# Side-chain swaps in a nanobody against PhyH

The target is the phytanoyl-CoA dioxygenase PhyH from Chitinophaga skermanii. Its site combines a largely hydrophobic strand, the end of a helix and the loops around them. The binder is a nanobody of 121 residues, and numbering is sequential along each chain.

Target sequence: MPAIYTRVECAQLMAAIEEATQNERFRRSNELFAIRRFLHEVPAAWGILNNAALQDVLASLSTGKLRPVKSIYFDKPGGSNWFVSYHHDLTISVTSRHDVPGFGPWTKKPGYFAVQPPLSYLQNIFTLRIHLDDTNEENGALRVVPSSHNKGLYRPETIDWTLETEDTCCVEAGGIMIMKPLLLHASGRTTNQASRRVIHIEFTTDTLPAPLTWEESL

Starting nanobody: QVQLVESGGGLVQPGGSLRLSCAASGIPFSLQSVGWYRQAPGKQRELVARSSRDGSTEYADSVKGRFTISRDNDKSTVYLQMNSLKPEDTAVYYCNIRLELRGVLVGIESWGQGTQVTVSS

The predicted pose of the binder on its target:
């Protein structure tokens, strides 16, 4: 069963990440290592990621041209206690804060801003998670509530588990997971010594109302 | 915004025929797996027929030889030709679109609102 990314492409991505993260500002911890603004911080990555298989996937998802607008690399080292309870991905990254109706609350980040947009923007985002390692229940595969992205801002504390189900999203190395930001999802602790390296990229066709600008335009 | 609109349901006598249609918009139709499911009162939704991206087809055993799925990619429409209808075919019929990818696909499946088919006994 061929993956979206070959072993060679995965190795090239890992090498690019290692080269870009040689300096001290990328010191690793025992919990979670993350690179925000990933495509900016590891500029060699996009050329490797944007292969024919990815282009076919993106063309299958939308009649418009999907382009990356937010990127994060995650490395959850073996034995990590780091986890995240059920949540939505509610924010987008923009270059500057401007008070535009429907946009808020705002969070200042180093060198950019995060903001919650109107729901229609989140509904038009596709999140692709590219797995550089095999991911299963023992090394913290993402858990999801199927179809929850169709229920608006579905508060996690209101989940009725007699009515809802939970799926664990196991993905082989070189494979991808495709989801929507409003899908309720959670990550678990690692129960083995294997690392989990994932590249998270959000894609959209939307432009933002002036003067707002996506932080990570390519 | 994927939209699926089913049509062609109705009341028919046993042995009769109906043709269901499902028009899709908001998605690149030719690249999708498309299908028909049905749900009778008090029963779980079940697969009736599916046409994969590559043109291959799959049918539930209960409808093989009587139902034919087809698609017109230029019109973004999938059809279900139902012949030799039986009272047990009575159900709400739903159109479904699913992306065919290797990997884990979550939240990209789309459903229509359904069309009623009633086969009077």
């Amino acid at each position: 069963m061929p993956a979206i990314y070959t072993r060679v492409e995965c190795a090239q991505l890992m090498a690019a990440i290692e080269e870009a993260t040689q300096n001290e500002r990328f010191r690793r911890s025992n919990e979670l290592f993350a690179i925000r603004r990933f495509l900016h911080e590891v500029p060699a990555a996009w050329g490797i990621l944007n292969n024919a298989a990815l282009q076919d996937v993106l063309a299958s998802l939308s009649t418009g041209k999907l382009r990356p607008v937010k990127s994060i690399y995650f490395d959850k080292p073996g034995g990590s206690n780091w986890f995240v309870s059920y949540h939505h991905d509610l924010t987008i990254s923009v270059t500057s804060r401007h008070d535009v109706p429907g946009f808020g609350p705002w969070t200042k980040k180093p060198g950019y801003f995060a903001v919650q947009p109107p729901l229609s923007y989140l509904q038009n985002i596709f999140t692709l998670r590219i797995h550089l390692d095999d991911t299963n229940e023992e090394n913290g595969a993402l858990r999801v509530v199927p179809s929850s992205h169709n229920k608006g801002l579905y508060r996690p504390e209101t989940i009725d588990w007699t009515l809802e189900t939970e799926d664990t999203c196991c993905v082989e190395a070189g494979g991808i997971m495709i989801m929507k930001p409003l899908l309720l999802h959670a990550s678990g602790r690692t129960t083995n010594q294997a690392s989990r390296r994932v590249i998270h990229i959000e894609f959209t066709t939307d432009t933002l109302p002036a003067p707002l600008t996506w932080e990570e335009s390519l | 915004q994927v939209q699926l609109v089913e049509s062609g349901g109705g009341l028919v006598q046993p042995g009769g025929s109906l043709r269901l249609s499902c028009a899709a918009s908001g998605i690149p139709f030719s690249l999708q797996s498309v299908g028909w499911y049905r749900q009778a009162p008090g029963k779980q939704r079940e697969l009736v027929a599916r046409s994969s991206r590559d043109g291959s087809t799959e049918y539930a055993d209960s409808v093989k030889g009587r139902f034919t799925i087809s698609r017109d990619n230029d019109k973004s429409t999938v059809y279900l030709q139902m012949n030799s209808l039986k009272p047990e075919d009575t159900a709400v019929y739903y159109c479904n679109i699913r992306l065919e990818l290797r990997g884990v696909l979550v939240g990209i499946e789309s459903w229509g609102q359904g069309t009623q088919v009633t086969v009077s006994s």

At the start, the binder's CDR1 meets the helix end around target S60 through P28, L31 and Q32, and R53 in CDR2 forms a salt bridge with target D56. CDR3 runs along the strand, where binder V104 and V106 make backbone hydrogen bonds. Every structure and binding effect described here is computed, with nothing measured.

## 1. P28T

P28T replaces a CDR1 proline that rests against target S60, S62 and T63. Predicted binding is weaker than for the starting design, which remains the running best. The variant cannot be placed reliably on the target, so its contacts are unknown. Threonine may leave the loop too flexible.

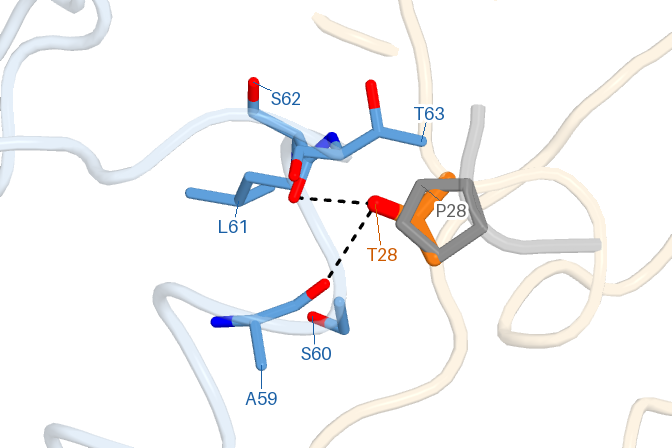
P28T beside target A59 to T63, with the old side chain gray, the new one orange and target residues blue. In every panel, a dashed line is a polar contact in that particular model; the text follows the consensus of the predictions, so the two can differ.

## 2. P28H

P28H brings a larger, aromatic ring to the same spot by target S60, S62 and T63. Predicted affinity falls. No dependable complex emerges, but histidine's ring does not constrain the backbone as proline's does, which could account for the loss.

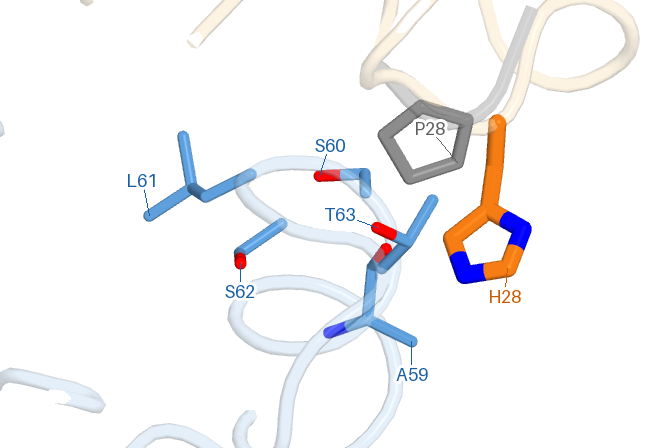
P28H with target A59, S60, L61, S62 and T63.

## 3. L105P

In CDR3, L105P replaces a leucine that touches target I178. The swap is predicted to impair binding, and the nanobody's position becomes uncertain. Proline restricts the backbone and has no amide hydrogen, which may not suit the way this loop lies along the strand.

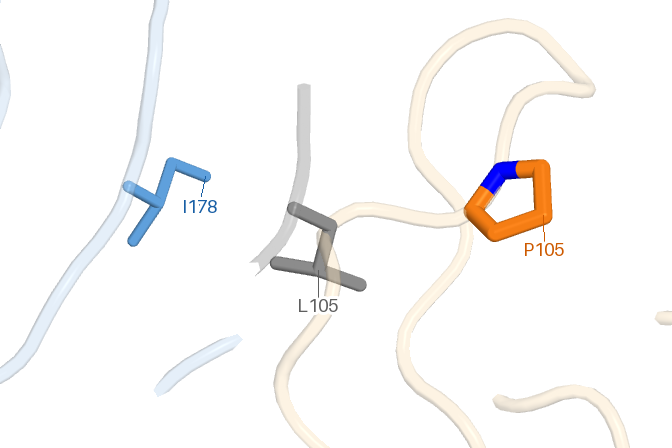
L105P near target I178, with the variant overlaid on the earlier design's pose.

## 4. P28I

P28I puts a branched hydrocarbon in place of the proline that meets target S60, S62 and T63. Predicted affinity is lower. The model offers no trustworthy contacts, though the result suggests that being nonpolar is not enough here.

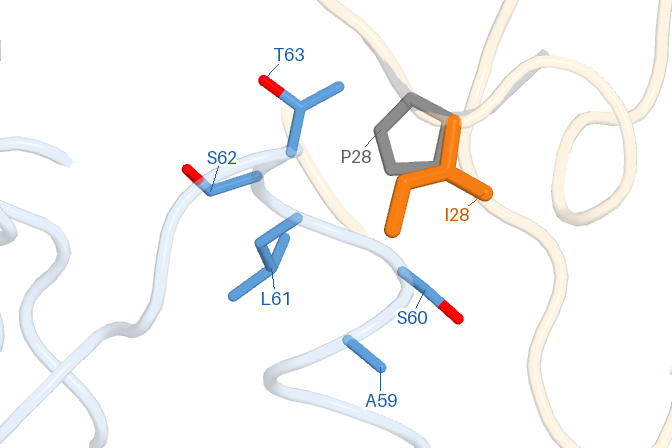
P28I superimposed on the earlier design's pose, beside target A59 to T63.

## 5. I108L

I108L moves a branch in the CDR3 side chain that sits against target F126, I178 and K180. Predicted binding is essentially unchanged, and the running best keeps isoleucine. Leucine reaches the same residues, so this patch seems to accept either hydrophobic shape.

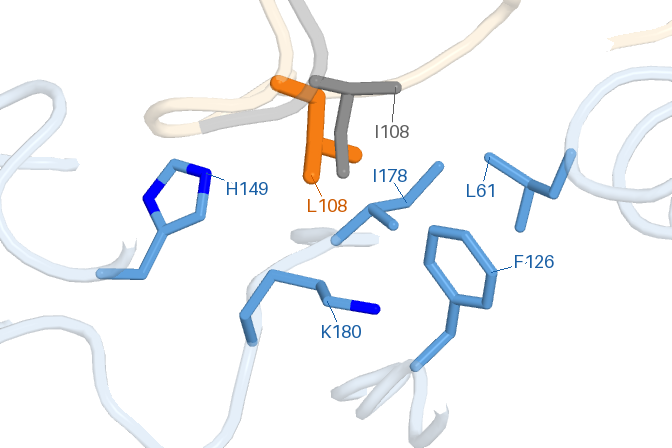
I108L among target L61, F126, H149, I178 and K180.

## 6. I108D

I108D introduces a negative charge where isoleucine contacts target F126, I178 and K180. This is predicted to weaken binding, and no well-defined complex results. Despite the nearby lysine, the patch probably favors nonpolar contact, and stripping water from a carboxylate is costly.

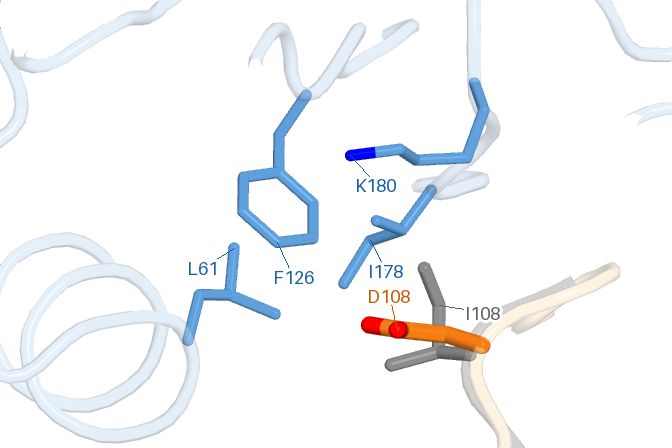
I108D with target L61, F126, I178 and K180.

## 7. Q32S+L105W

Q32S+L105W shortens a CDR1 glutamine that hydrogen-bonds to the backbone of target S60 and enlarges the leucine lying on target I178. Predicted affinity falls, with the binding geometry unresolved. Serine may be too short for that bond, or tryptophan may crowd the strand, but the effects cannot be separated.

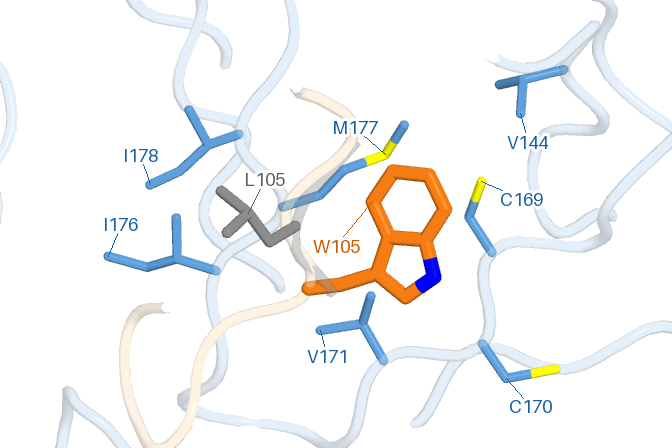
L105W beside target V144, C169 to V171 and I176 to I178.

## 8. P28L

P28L exchanges the proline against target S60, S62 and T63 for leucine. Predicted binding is far weaker. Losing proline's compact, rigid ring is again a plausible cause, but without a reliable structure, it is unclear why leucine costs more than isoleucine.

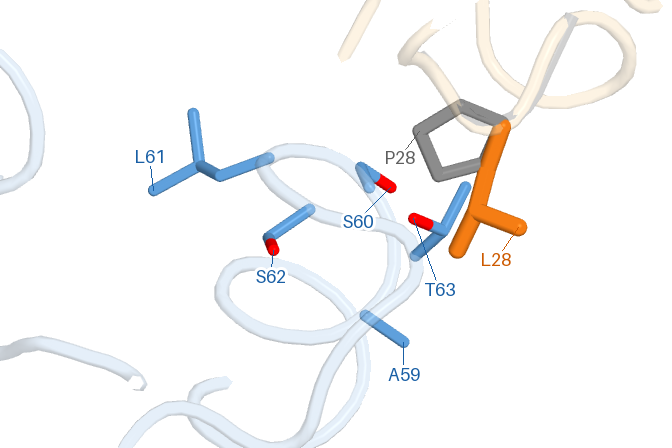
P28L laid over the earlier design's pose, next to target A59 to T63.

## 9. R102W

R102W changes a CDR3 arginine that leans on M1 and P2 at the target's N-terminus. The swap is predicted to impair binding. Tryptophan's contacts cannot be assigned, though a rigid aromatic group may suit this position less than a flexible, positively charged chain.

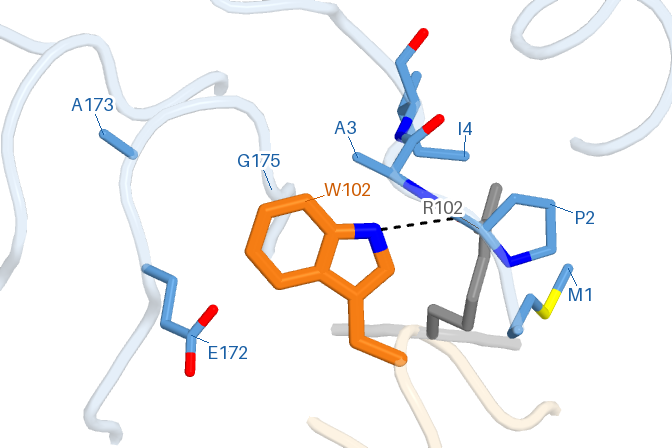
R102W near target M1 to I4, E172, A173 and G175.

## 10. L105E+V106I

L105E+V106I alters neighbors in CDR3. Binder L105 touches target I178, while V106 pairs with that residue's backbone and nestles against target V144, M177 and L183. Predicted affinity is lower, and the model finds no convincing placement. Either a charge beside the hydrophobic strand or isoleucine's added bulk could be responsible.

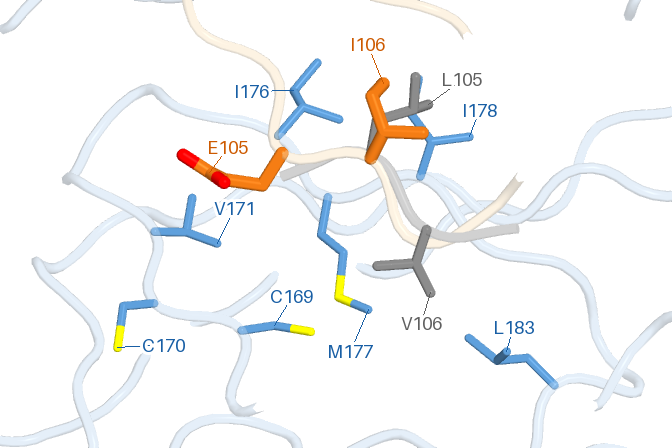
L105E+V106I with target C169 to V171, I176 to I178 and L183.

## 11. P28I+Q32N

P28I+Q32N replaces both the proline on target S60, S62 and T63 and the glutamine bonded to the S60 backbone. The pair is predicted to weaken binding and leaves the interface undefined. P28I is already unfavorable alone, so this says little about the shorter amide.

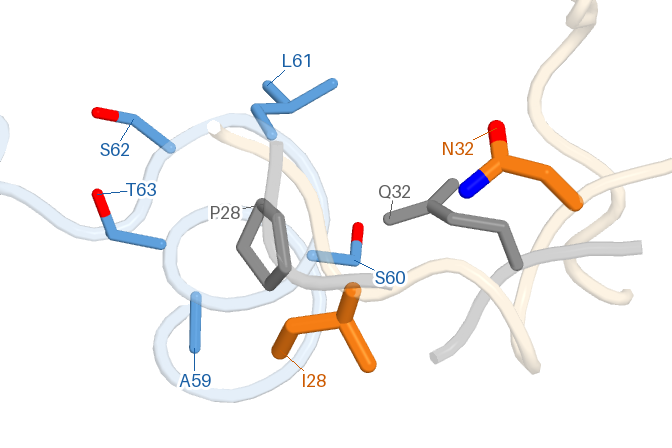
P28I+Q32N beside target A59 to T63.

## 12. P28V+R102D

P28V+R102D puts valine in place of the proline by target S60, S62 and T63, and reverses the charge of the residue touching target M1 and P2. Predicted binding is weaker, so the starting design is still the running best. There are no dependable contacts to interpret, and either swap could be responsible.

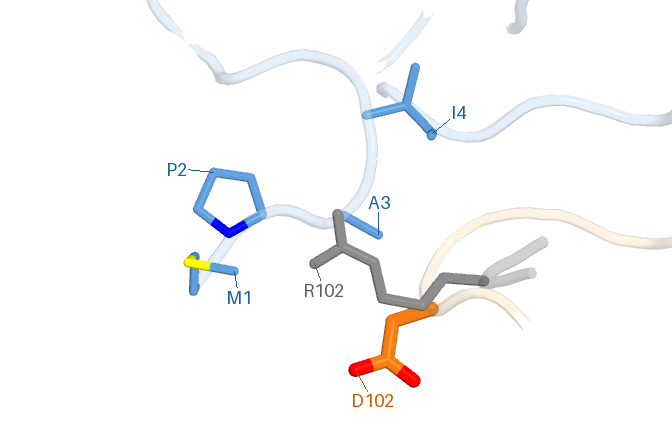
R102D with target M1, P2, A3 and I4.

## 13. G107F+E109D

G107F+E109D changes a CDR3 glycine whose backbone hydrogen-bonds to target H149 and a glutamate with no lasting target contact. Predicted affinity rises sharply, and this variant becomes the running best.

Binder F107 settles against target V144, D167, C169, M177 and L183, and pairs with the backbone of target I178. Binder D109 hydrogen-bonds to target S147, H149 and N150, with backbone bonds to H149 and N150 as well. Binder V104, L105 and I108 gain packing with target I176, V171 and M179, respectively, while the salt bridge from binder R53 to target D56 is lost.

The loop appears to slide by one residue: F107 takes over the patch V106 held, and L105 inherits V104's backbone bonds. Covering a hydrophobic surface while engaging the adjacent polar residues probably explains the gain, though this step isolates neither swap.

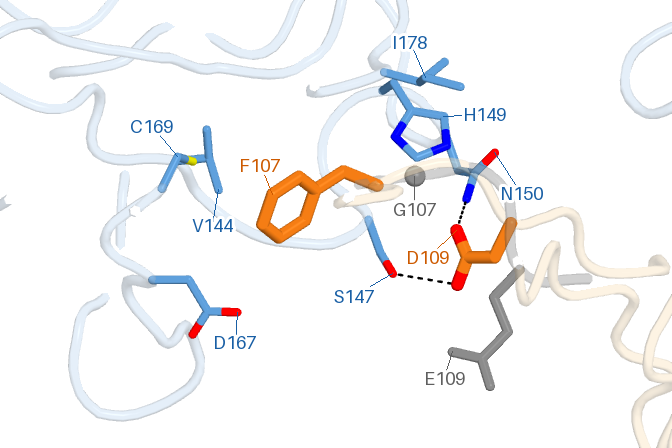
G107F+E109D among target V144, S147, H149, N150, D167, C169 and I178.

## 14. D109S

D109S removes the carboxylate from the residue that bonds to target S147, H149 and N150. Against the new running best, predicted binding is weaker, so aspartate stays. Serine retains only a backbone hydrogen bond to target H149. It probably lacks the reach and the acceptor oxygens to sustain the network, which argues that D109 contributes in its own right.

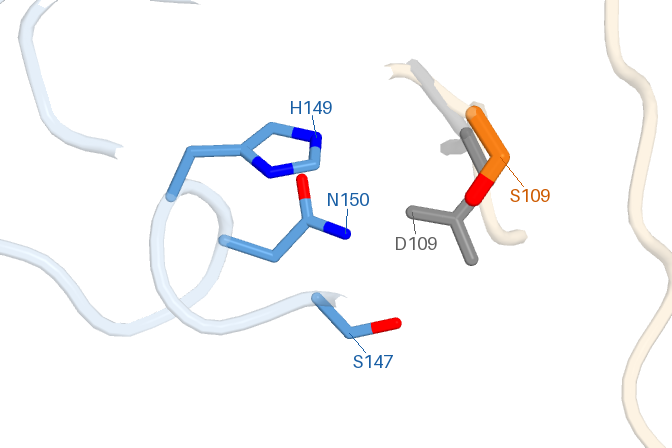
D109S facing target S147, H149 and N150.

## 15. L105G+F107Y

L105G+F107Y strips the leucine that now lies on target C169, V171 and M177, and adds a hydroxyl to the ring covering target V144, D167, C169, M177 and L183. Predicted affinity stays about level, and neither swap is kept.

G105 loses the side-chain packing but preserves backbone bonds with target I176 and I178. Y107 gains a hydrogen bond to target D167 and gives up contact with L183. Elsewhere, binder Q1 reaches target N124, and binder W111 reaches target N150. Gains and losses may cancel, or each may be small.

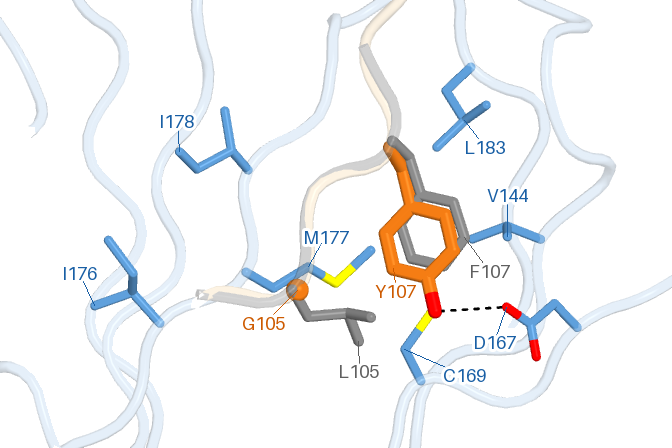
L105G+F107Y with target V144, D167, C169, I176 to I178 and L183.

## 16. L105A+F107L

L105A+F107L shrinks both the leucine on target C169, V171 and M177 and the phenylalanine on the patch around target V144. Predicted binding is about the same, and the running best stands.

A105 still touches target M177. L107 contacts target C169, M177, M179 and L183, but not V144 or D167. Both positions keep their backbone bonds, suggesting that strand pairing plus a sizable hydrophobic group at 107 matters more than exact shape.

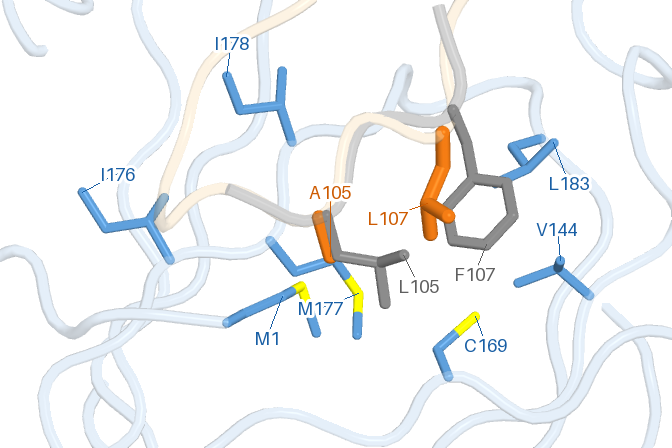
L105A+F107L with target M1, V144, C169, I176 to I178 and L183.

## 17. L105P

L105P now replaces a leucine that touches target C169, V171 and M177 and pairs with the backbones of target I176 and I178. The swap is predicted to strengthen binding greatly, and it joins the running best.

P105 keeps target V171, M177 and the I178 bond. It loses the C169 contact and the I176 bond, the latter consistent with its missing amide hydrogen. Binder V106 gains packing with target I178, and F107 with target P146. Binder L99 parts from target L61, and V104 from target I4.

These contacts alone do not explain so large a gain. Proline may hold the shifted loop in its bound shape, lowering the cost of ordering it. The same swap lowers predicted affinity in step 3, probably because position 105 occupies a different place along the strand there.

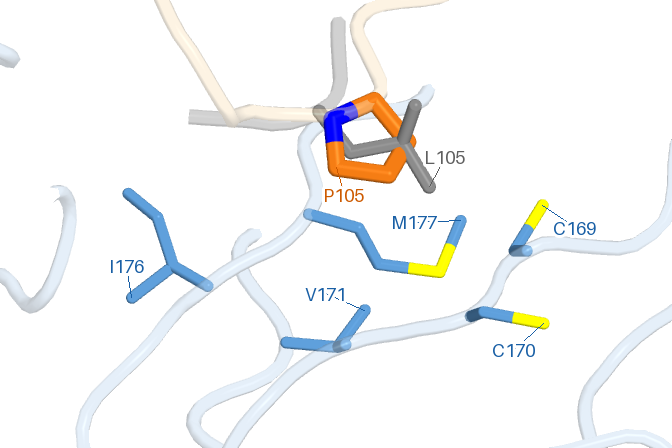
L105P beside target C169, C170, V171, I176 and M177.

## The overall best and what the target favors

The best design carries L105P+G107F+E109D. Its predicted binding is far stronger than the starting design's, and its interface is modelled with confidence.

Final nanobody: QVQLVESGGGLVQPGGSLRLSCAASGIPFSLQSVGWYRQAPGKQRELVARSSRDGSTEYADSVKGRFTISRDNDKSTVYLQMNSLKPEDTAVYYCNIRLELRGVPVFIDSWGQGTQVTVSS

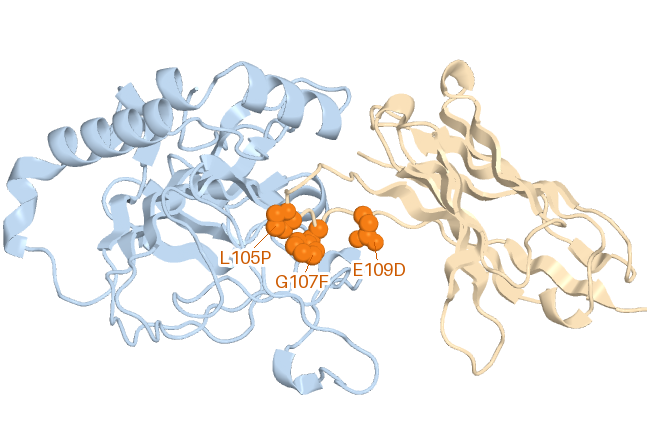
The whole final complex, with the target pale blue, the binder pale orange and side chains that differ from the start as orange spheres.

The predictions favor a CDR3 that pairs with the target backbone at I178 and covers the surrounding hydrophobic surface. Binder position 107 suits phenylalanine, with tyrosine and leucine comparable in paired swaps. Position 108 suits isoleucine or leucine against target F126 and I178, and position 109 favors aspartate facing target S147, H149 and N150. Proline at 105 is favored with F107 and D109 present, but disfavored in the starting loop.

In CDR1, the predictions favor keeping P28 against target S60, S62 and T63. Binder Q32 keeps its bond to target S60, though it is never swapped alone. The computed results argue against replacing binder P28, or placing tryptophan at 102, aspartate at 108 or serine at 109. Of these, all but the last are tried only in the starting design, and a swap's effect can change once the loop shifts.